Designing a minibinder for Ureaplasma urealyticum thymidine kinase

How can a small helical protein cover an oily patch while also accommodating the charged and polar groups around it? That is the problem posed by this site on thymidine kinase from Ureaplasma urealyticum serovar 10. All structures and binding outcomes here are computed, and none comes from an experiment.

Target sequence: MAKAHAFSKKVGWIELITGPMFAGKTAELIRRLHRLEYADVKYLVFKPRIDTRSTQNIKSRTGTSLPSIEVENAPEILSYIMSDNFDNEIKVIGIDEVQFFDDRICEVANILAENGFVVIISGLDKNFKGEPFGPIAKLFAYADKITKLTAICNECGAEATHSLRKIDGKYANYDDEIVKIGCQEFYSAVCRHHHKVPNRPYLNANSEEFIRFFKNKKRNKNV

Starting binder, 64 residues: MDILLRIFNLLKKLARGDITDDEAKELVRLLDSASKDDLEIVDDIVSNNPKLKKRFEEVIKRYR

Computed backbone of the complex, before any changes:
């Protein structure tokens, strides 16, 4: 019989779970990892350290949790993999809160996948400004499988794609800090229509200039 | 990146204690040609693993 081919080889890949706050990203990560326990597949979860207090778990909004290792930076994950504390039977690496790493997480995830790990990553797609959060845009290109979740808009019940920050009834200013420790209570999930960030920098063009440009382009094309 | 991935695989061998002399020389050569960004990653990997750090410094001293 011919040698059993691809399934006898170690195969790694990168999965990304992303979306706004309250979309269930950590719950989906935990769900995927829990299924591995039924298959006797070992995994290890990392998360970035955000403040000086260490936490030892990732935790969903519904309260489900798994043990995790906090790291100061993305390369520390590779240091841990090479340490005497690492169980070489581990085949799956979870990474939660990926938006708080820098772009080096992309190289780290790729190295892990090239070394035969399945890497399952979760984190926010957008910050409160509605802009890409940390390494997420670059990480999209490295991921082999992407799950983009939505939440429910707090204002209208439509699918929510944005994280709205309000403090004492006021919308967060565009210039406010992207990472704000202890302010999770001030976020809600909203659709694009209900997302607001005051004082967004002006673009060089306005709606009237934009409309005039298209009217002129259409007229020139017909001449 | 091919260079960073090869460096990592050589660091794995170094951490396990099964790197050959030729592979240690290759590691030094790759470090000499690596980008600044790749070297920052390598430094952070090595600095967070004391046993690897000791062996890495011995390789640099011996083959540089």
């Amino acid at each position: 019989m011919a040698k059993a081919h691809a399934f006898s080889k170690k195969v790694g890949w990168i999965e990304l779970i992303t979306g706004p706050m309250f979309a269930g990203k950590t719950a989906e990560l935990i769900r995927r990892l829990h299924r591995l326990e039924y298959a006797d597949v070992k995994y290890l979860v990392f998360k970035p350290r955000i403040d000086t207090r260490s936490t030892q778990n990732i935790k969903s909004r519904t309260g489900t949790s798994l043990p995790s290792i906090e790291v100061e930076n993305a390369p520390e994950i590779l240091s841990y993999i090479m340490s005497d504390n690492f169980d070489n039977e581990i085949k799956v690496i979870g990474i939660d809160e990926v938006q708080f790493f820098d772009d080096r997480i992309c190289e780290v995830a790729n190295i892990l996948a090239e070394n035969g790990f399945v890497v399952i990553i979760s984190g926010l797609d957008k910050n409160f400004k509605g802009e890409p959060f940390g390494p997420i845009a670059k990480l999209f290109a490295y991921a082999d499988k992407i799950t983009k979740l939505t939440a429910i808009c707090n204002e209208c019940g439509a699918e929510a794609t944005h994280s709205l920050r309000k403090i004492d009834g006021k919308y967060a200013n565009y210039d406010d800090e992207i990472v704000k420790i202890g302010c999770q209570e001030f976020y809600s999930a909203v659709c694009r229509h209900h997302h607001k960030v005051p004082n967004r920098p002006y673009l060089n063009a306005n709606s009237e200039e934009f409309i005039r440009f298209f009217k002129n382009k259409k007229r020139n094309k017909n001449v | 990146m091919d260079i960073l991935l090869r460096i990592f695989n050589l660091l794995k061998k170094l951490a396990r204690g099964d790197i050959t002399d030729d592979e240690a020389k290759e590691l030094v050569r790759l470090l000499d040609s690596a980008s600044k960004d790749d070297l920052e990653i390598v430094d952070d990997i090595v600095s967070n693993n004391p046993k690897l750090k000791k062996r890495f410094e011995e390789v640099i001293k011996r083959y540089r």

In the starting model, the binder's first and third helices lie across target Pro75, Leu78, Met82 and Ile111, a patch bordered by target Asp84, Arg104, Glu107 and Asn115. Every mutation is in the binder, and each mutant is made from and compared with the working design, the best one so far.

1. What do Lys12Ile and Glu40Tyr do to the starting design? Prediction: they weaken binding greatly and are dropped. Binder Lys12 lies against target Met82 and hydrogen-bonds to target Asn115, whereas isoleucine only grazes them. Binder Leu11 also loses Met82, and the new tyrosine finds no lasting partner. Lysine's long carbon chain and polar tip plausibly suit this border between oily and polar surface, though either mutation could contribute to the loss.

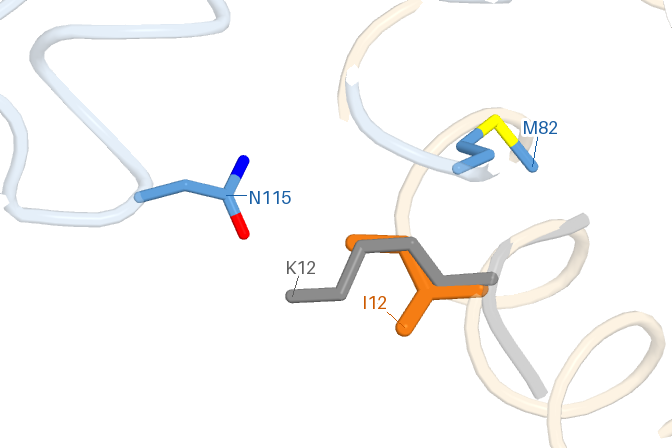
Lys12Ile is shown near target Met82 and Asn115, with the old side chain gray, the new one orange and target residues blue. Dashes in these pictures mark polar contacts in a single prediction; the description keeps to bonds found in a majority of the models.

2. How do Phe8Tyr, Ala15Val and Lys36Glu fare together? Prediction: binding strengthens, and all three enter the working design. Like phenylalanine, binder Tyr8 nestles among target Leu78, Met82, Ile111 and Asn115. Valine rests on Met82, which alanine hardly reached, while binder position 36 makes no stable contact either way. The added nonpolar contact may help, but this mutant does not isolate it.

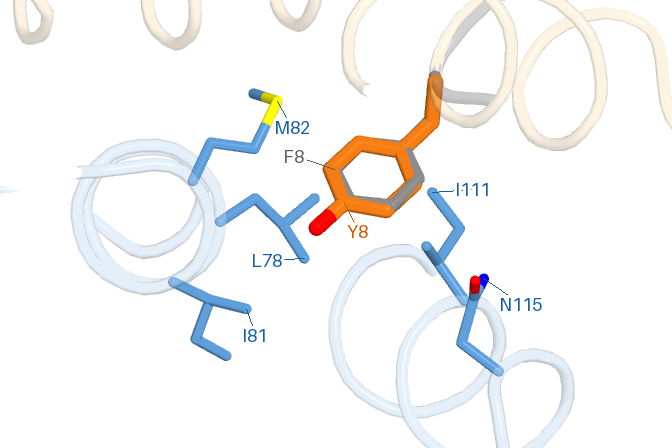
Phe8Tyr is shown among target Leu78, Ile81, Met82, Ile111 and Asn115.

3. What follows from Tyr8Leu with Asn49Tyr? Prediction: binding weakens sharply, so neither is kept. Previously, binder Tyr8 occupied the oily patch and binder Asn49 hydrogen-bonded to the backbone of target Ser79. The mutant cannot be placed reliably on the target, so its contacts offer no explanation. Loss of the ring, the hydrogen bond or both may be responsible.

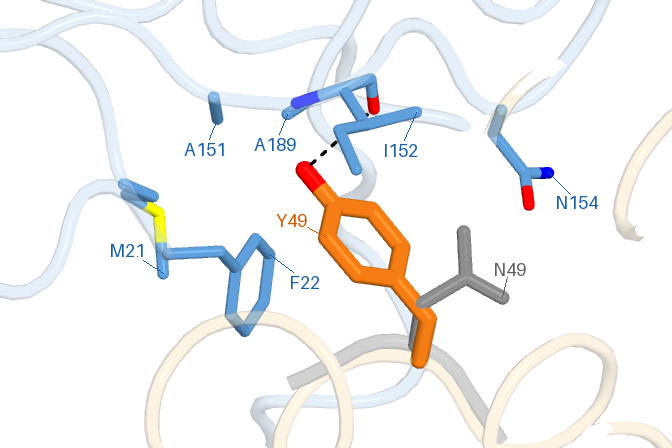
Asn49Tyr is shown with the old binder laid onto the new pose, near target Met21, Phe22, Ala151, Ile152, Asn154 and Ala189.

4. What happens with Lys12Leu and Asn48Ala? Prediction: the pair weakens binding greatly and is discarded. Leucine still touches target Met82 and Asn115 but cannot make lysine's hydrogen bond, and alanine gives up a contact with target Glu76. The binder shifts, pulling its Leu4 and Leu5 off target Ile111. Both nonpolar replacements of Lys12 accompany losses, suggesting that its polar tip matters, although neither is tested alone.

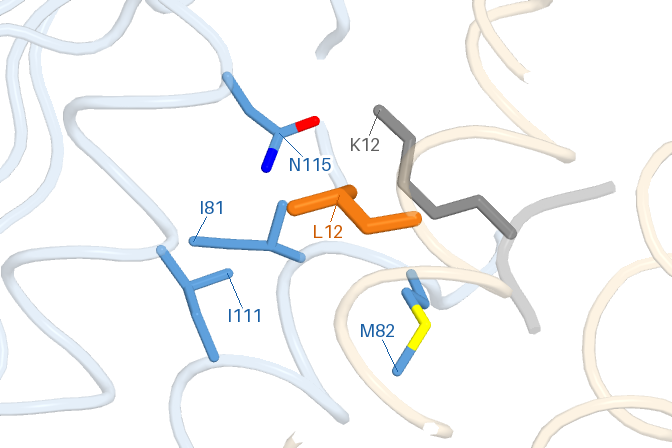
Lys12Leu is shown beside target Ile81, Met82, Ile111 and Asn115.

5. What does Tyr8Phe do by itself? Prediction: it strengthens binding and is carried forward. The ring keeps its neighbors and adds target Ile81. Since only a hydroxyl is removed, this largely oily pocket probably offers that polar group little in return for lost water. Mutant 2 therefore likely owed its gain to its other mutations.

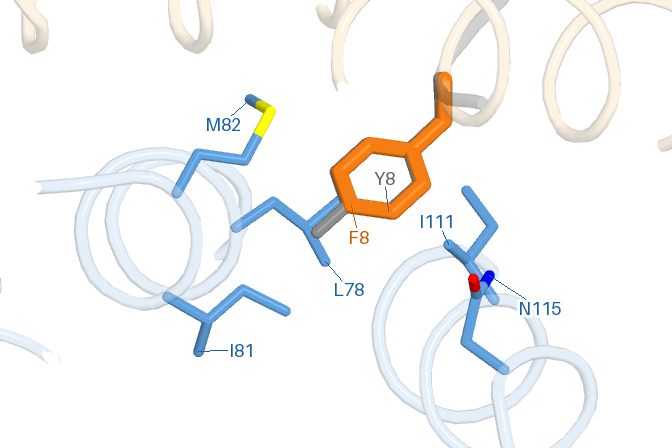
Tyr8Phe is shown among target Leu78, Ile81, Met82, Ile111 and Asn115.

6. How does the design respond to Asn48Gln and Asn49Tyr? Prediction: binding weakens by a wide margin, and the working design stands. Glutamine preserves the contact with target Glu76. Tyrosine trades asparagine's hydrogen bonds to the backbone of target Ser79 and Met82 for packing against target Met82 and Ser83 and hydrogen bonds to target Asp84. Elsewhere, binder Val15 and Leu4 lose contacts, and binder Asp2 approaches the like-charged target Glu107. The bulky ring may disturb how the whole binder sits.

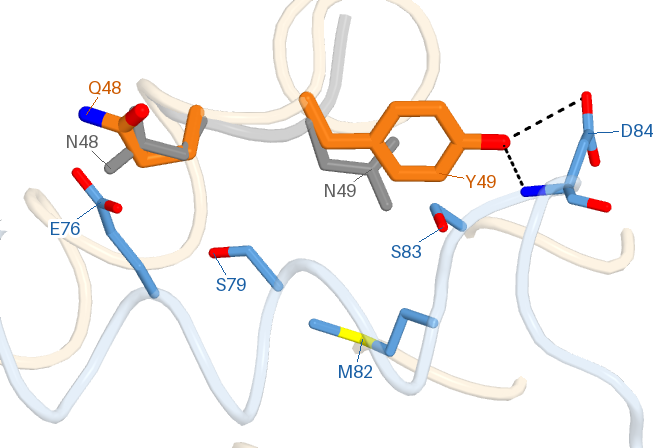
Asn49Tyr and Asn48Gln are shown with target Glu76, Ser79, Met82, Ser83 and Asp84.

7. What about Phe8Tyr paired with Arg16Lys? Prediction: this weakens binding, and neither mutation stays. Tyrosine loses the contact with target Ile81, while lysine merely brushes target Asn88 from a position that had no regular partner. The result agrees with mutant 5, pointing to the hydroxyl as the likelier cost.

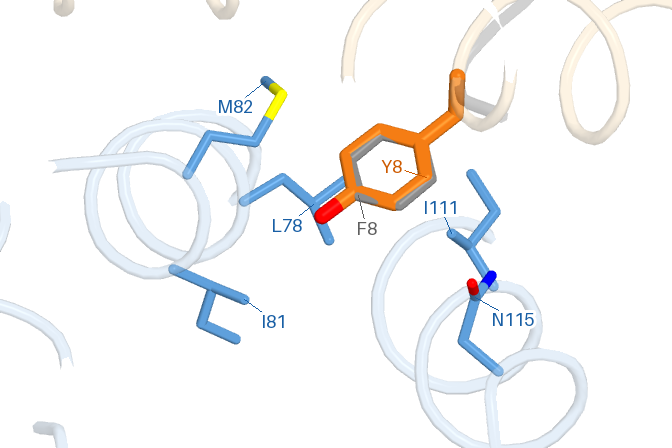
Phe8Tyr is shown with target Leu78, Ile81, Met82, Ile111 and Asn115.

8. Where do Asn9Gln and Asn48Gly lead? Prediction: they strengthen binding slightly, and both are adopted. Binder position 9 loses its hydrogen bond to target Asn115, and glycine leaves target Glu76, only skimming target Ser79. Binder Asn49, however, now settles against Ser79. Removing the neighboring side chain may let it sit closer, but the contacts explain this small gain poorly.

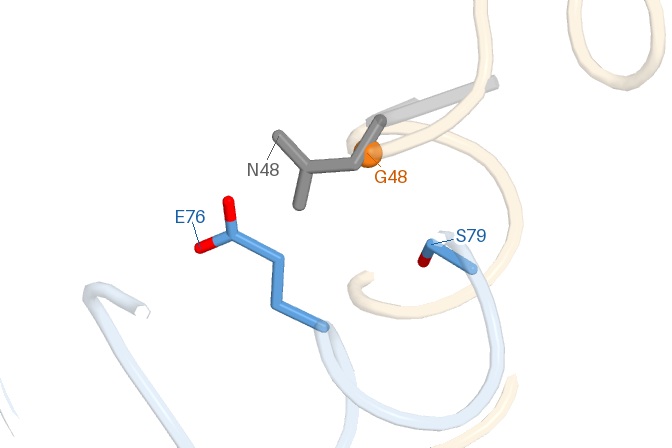
Asn48Gly is shown near target Glu76 and Ser79.

9. What is the effect of Asp18Glu with Asp37Tyr? Prediction: binding strengthens a little, and the working design takes both. Binder position 18 has no lasting target contact in either form. Binder Asp37 had none either, but tyrosine reaches target Arg104 and Glu107, lying against both and hydrogen-bonding to the glutamate. A ring with a hydroxyl seems suited to this rim, where long charged side chains offer both carbon surface and polar partners.

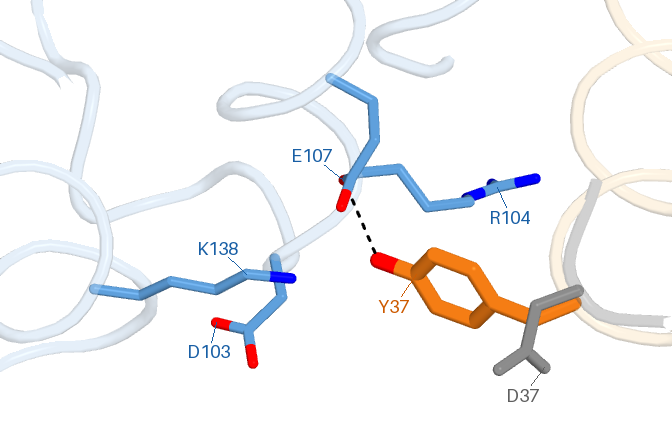
Asp37Tyr is shown with target Asp103, Arg104, Glu107 and Lys138.

10. What comes of Asp21Glu and Ser47Glu? Prediction: binding is essentially unchanged, so they are left behind. Neither position engages the target consistently, before or after. A backbone hydrogen bond appears between binder Glu40 and target Arg104, without evident benefit.

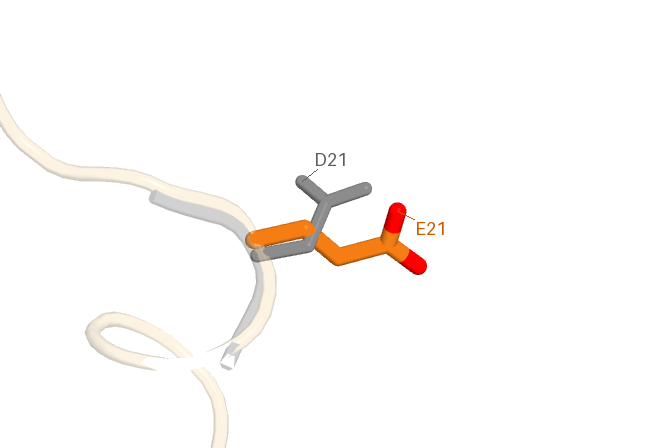
Asp21Glu is shown with no target residue close enough to draw.

11. How does Phe8Tyr fare alongside Asp21Lys? Prediction: binding stays about level, and neither is retained. Both rings contact target Leu78, Met82, Ile111 and Asn115, and binder position 21 remains out of contact. In this working design phenylalanine already lacks the contact with target Ile81, so tyrosine may have less to lose. Alternatively, the charge change may offset a cost.

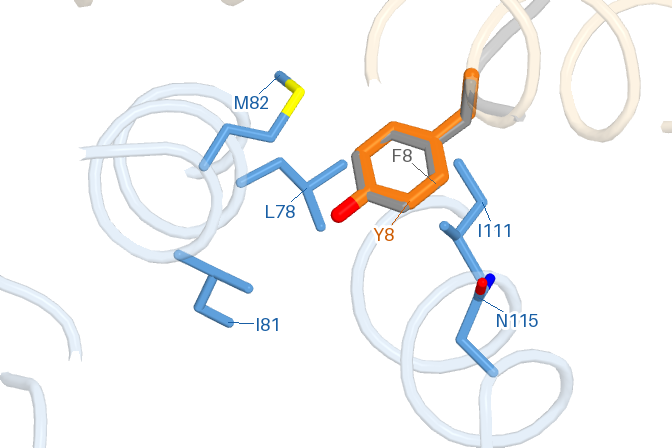
Phe8Tyr is shown beside target Leu78, Ile81, Met82, Ile111 and Asn115.

12. What do Glu40Ser and Pro50Ala bring? Prediction: they strengthen binding slightly and are carried forward. Glutamate scarcely met target Arg104, despite their opposite charges, whereas serine makes backbone and side-chain hydrogen bonds with it. Binder Tyr37 gains hydrogen bonds to target Lys138 and the backbone of target Asp103 and Arg104. The smaller residue may allow a closer approach, although Pro50Ala could act indirectly from outside the interface.

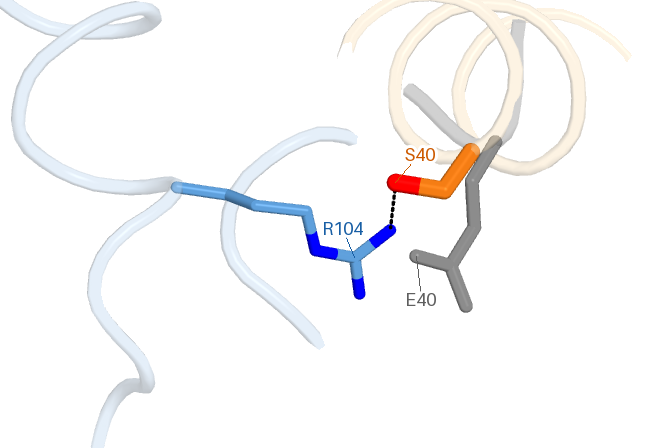
Glu40Ser is shown beside target Arg104.

13. What happens when Leu5Glu joins Gly48Ala? Prediction: binding hardly changes, and the working design is kept as it was. Glutamate exchanges leucine's contacts with target Ile111 and Glu114 for a hydrogen bond to target Asn115, and alanine meets target Glu76. Binder Gln9 also bonds to Asn115, while binder Met1 loses its contacts. These gains and losses may roughly cancel.

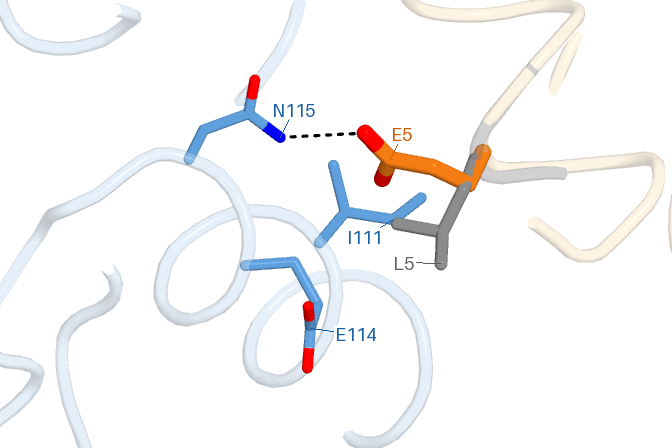
Leu5Glu is shown with target Ile111, Glu114 and Asn115.

14. How do Tyr37Glu, Asp43Asn and Ala50Pro play out? Prediction: together they weaken binding, and none is adopted. Tyrosine's network with target Asp103, Arg104, Glu107 and Lys138 disappears, leaving a negative charge beside Glu107. Binder Leu4 and Val15 also lose contacts. The other mutated positions have no persistent target partners, so the lost ring and charge repulsion are the likeliest causes.

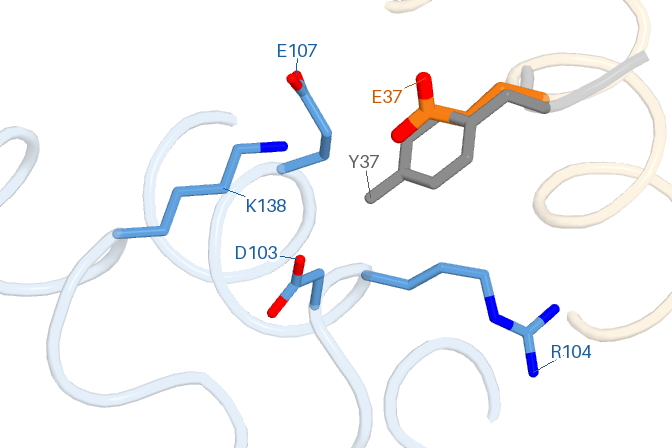
Tyr37Glu is shown with target Asp103, Arg104, Glu107 and Lys138.

The best design overall is mutant 12, which has a confidently modelled interface and is predicted to bind far more strongly than the start. It carries Asn9Gln, Ala15Val, Asp18Glu, Lys36Glu, Asp37Tyr, Glu40Ser, Asn48Gly and Pro50Ala.

Final sequence: MDILLRIFQLLKKLVRGEITDDEAKELVRLLDSASEYDLSIVDDIVSGNAKLKKRFEEVIKRYR

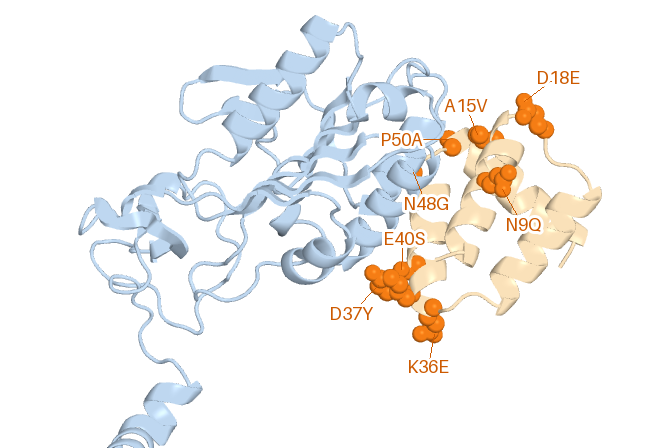
The final complex is shown with the target pale blue, the binder pale orange and side chains that differ from the start as orange spheres.

For this target, the predictions favor a nonpolar center. Binder Phe8 sits among target Leu78, Met82 and Ile111, where tyrosine is at best tolerated. Binder Leu11, Val15 and Leu52 surround Met82, and binder Ile41 and Ile45 cover target Pro75.

Around that center they favor well-matched polar groups: binder Lys12 reaching target Asn115, a compact Asn49 bonding to the backbone of target Ser79, and binder Tyr37 with a small Ser40 engaging the rim around target Arg104. Salt bridges from binder Asp44 and Lys51 to target Arg104 and Asp84, respectively, appear in both the starting and final models, though no mutant tests them.

With the caution that each was tried alongside other mutations, the predictions argue against leucine at binder position 8, a purely nonpolar side chain at 12, a bulky ring at 49, and a negative charge at 37 facing target Glu107.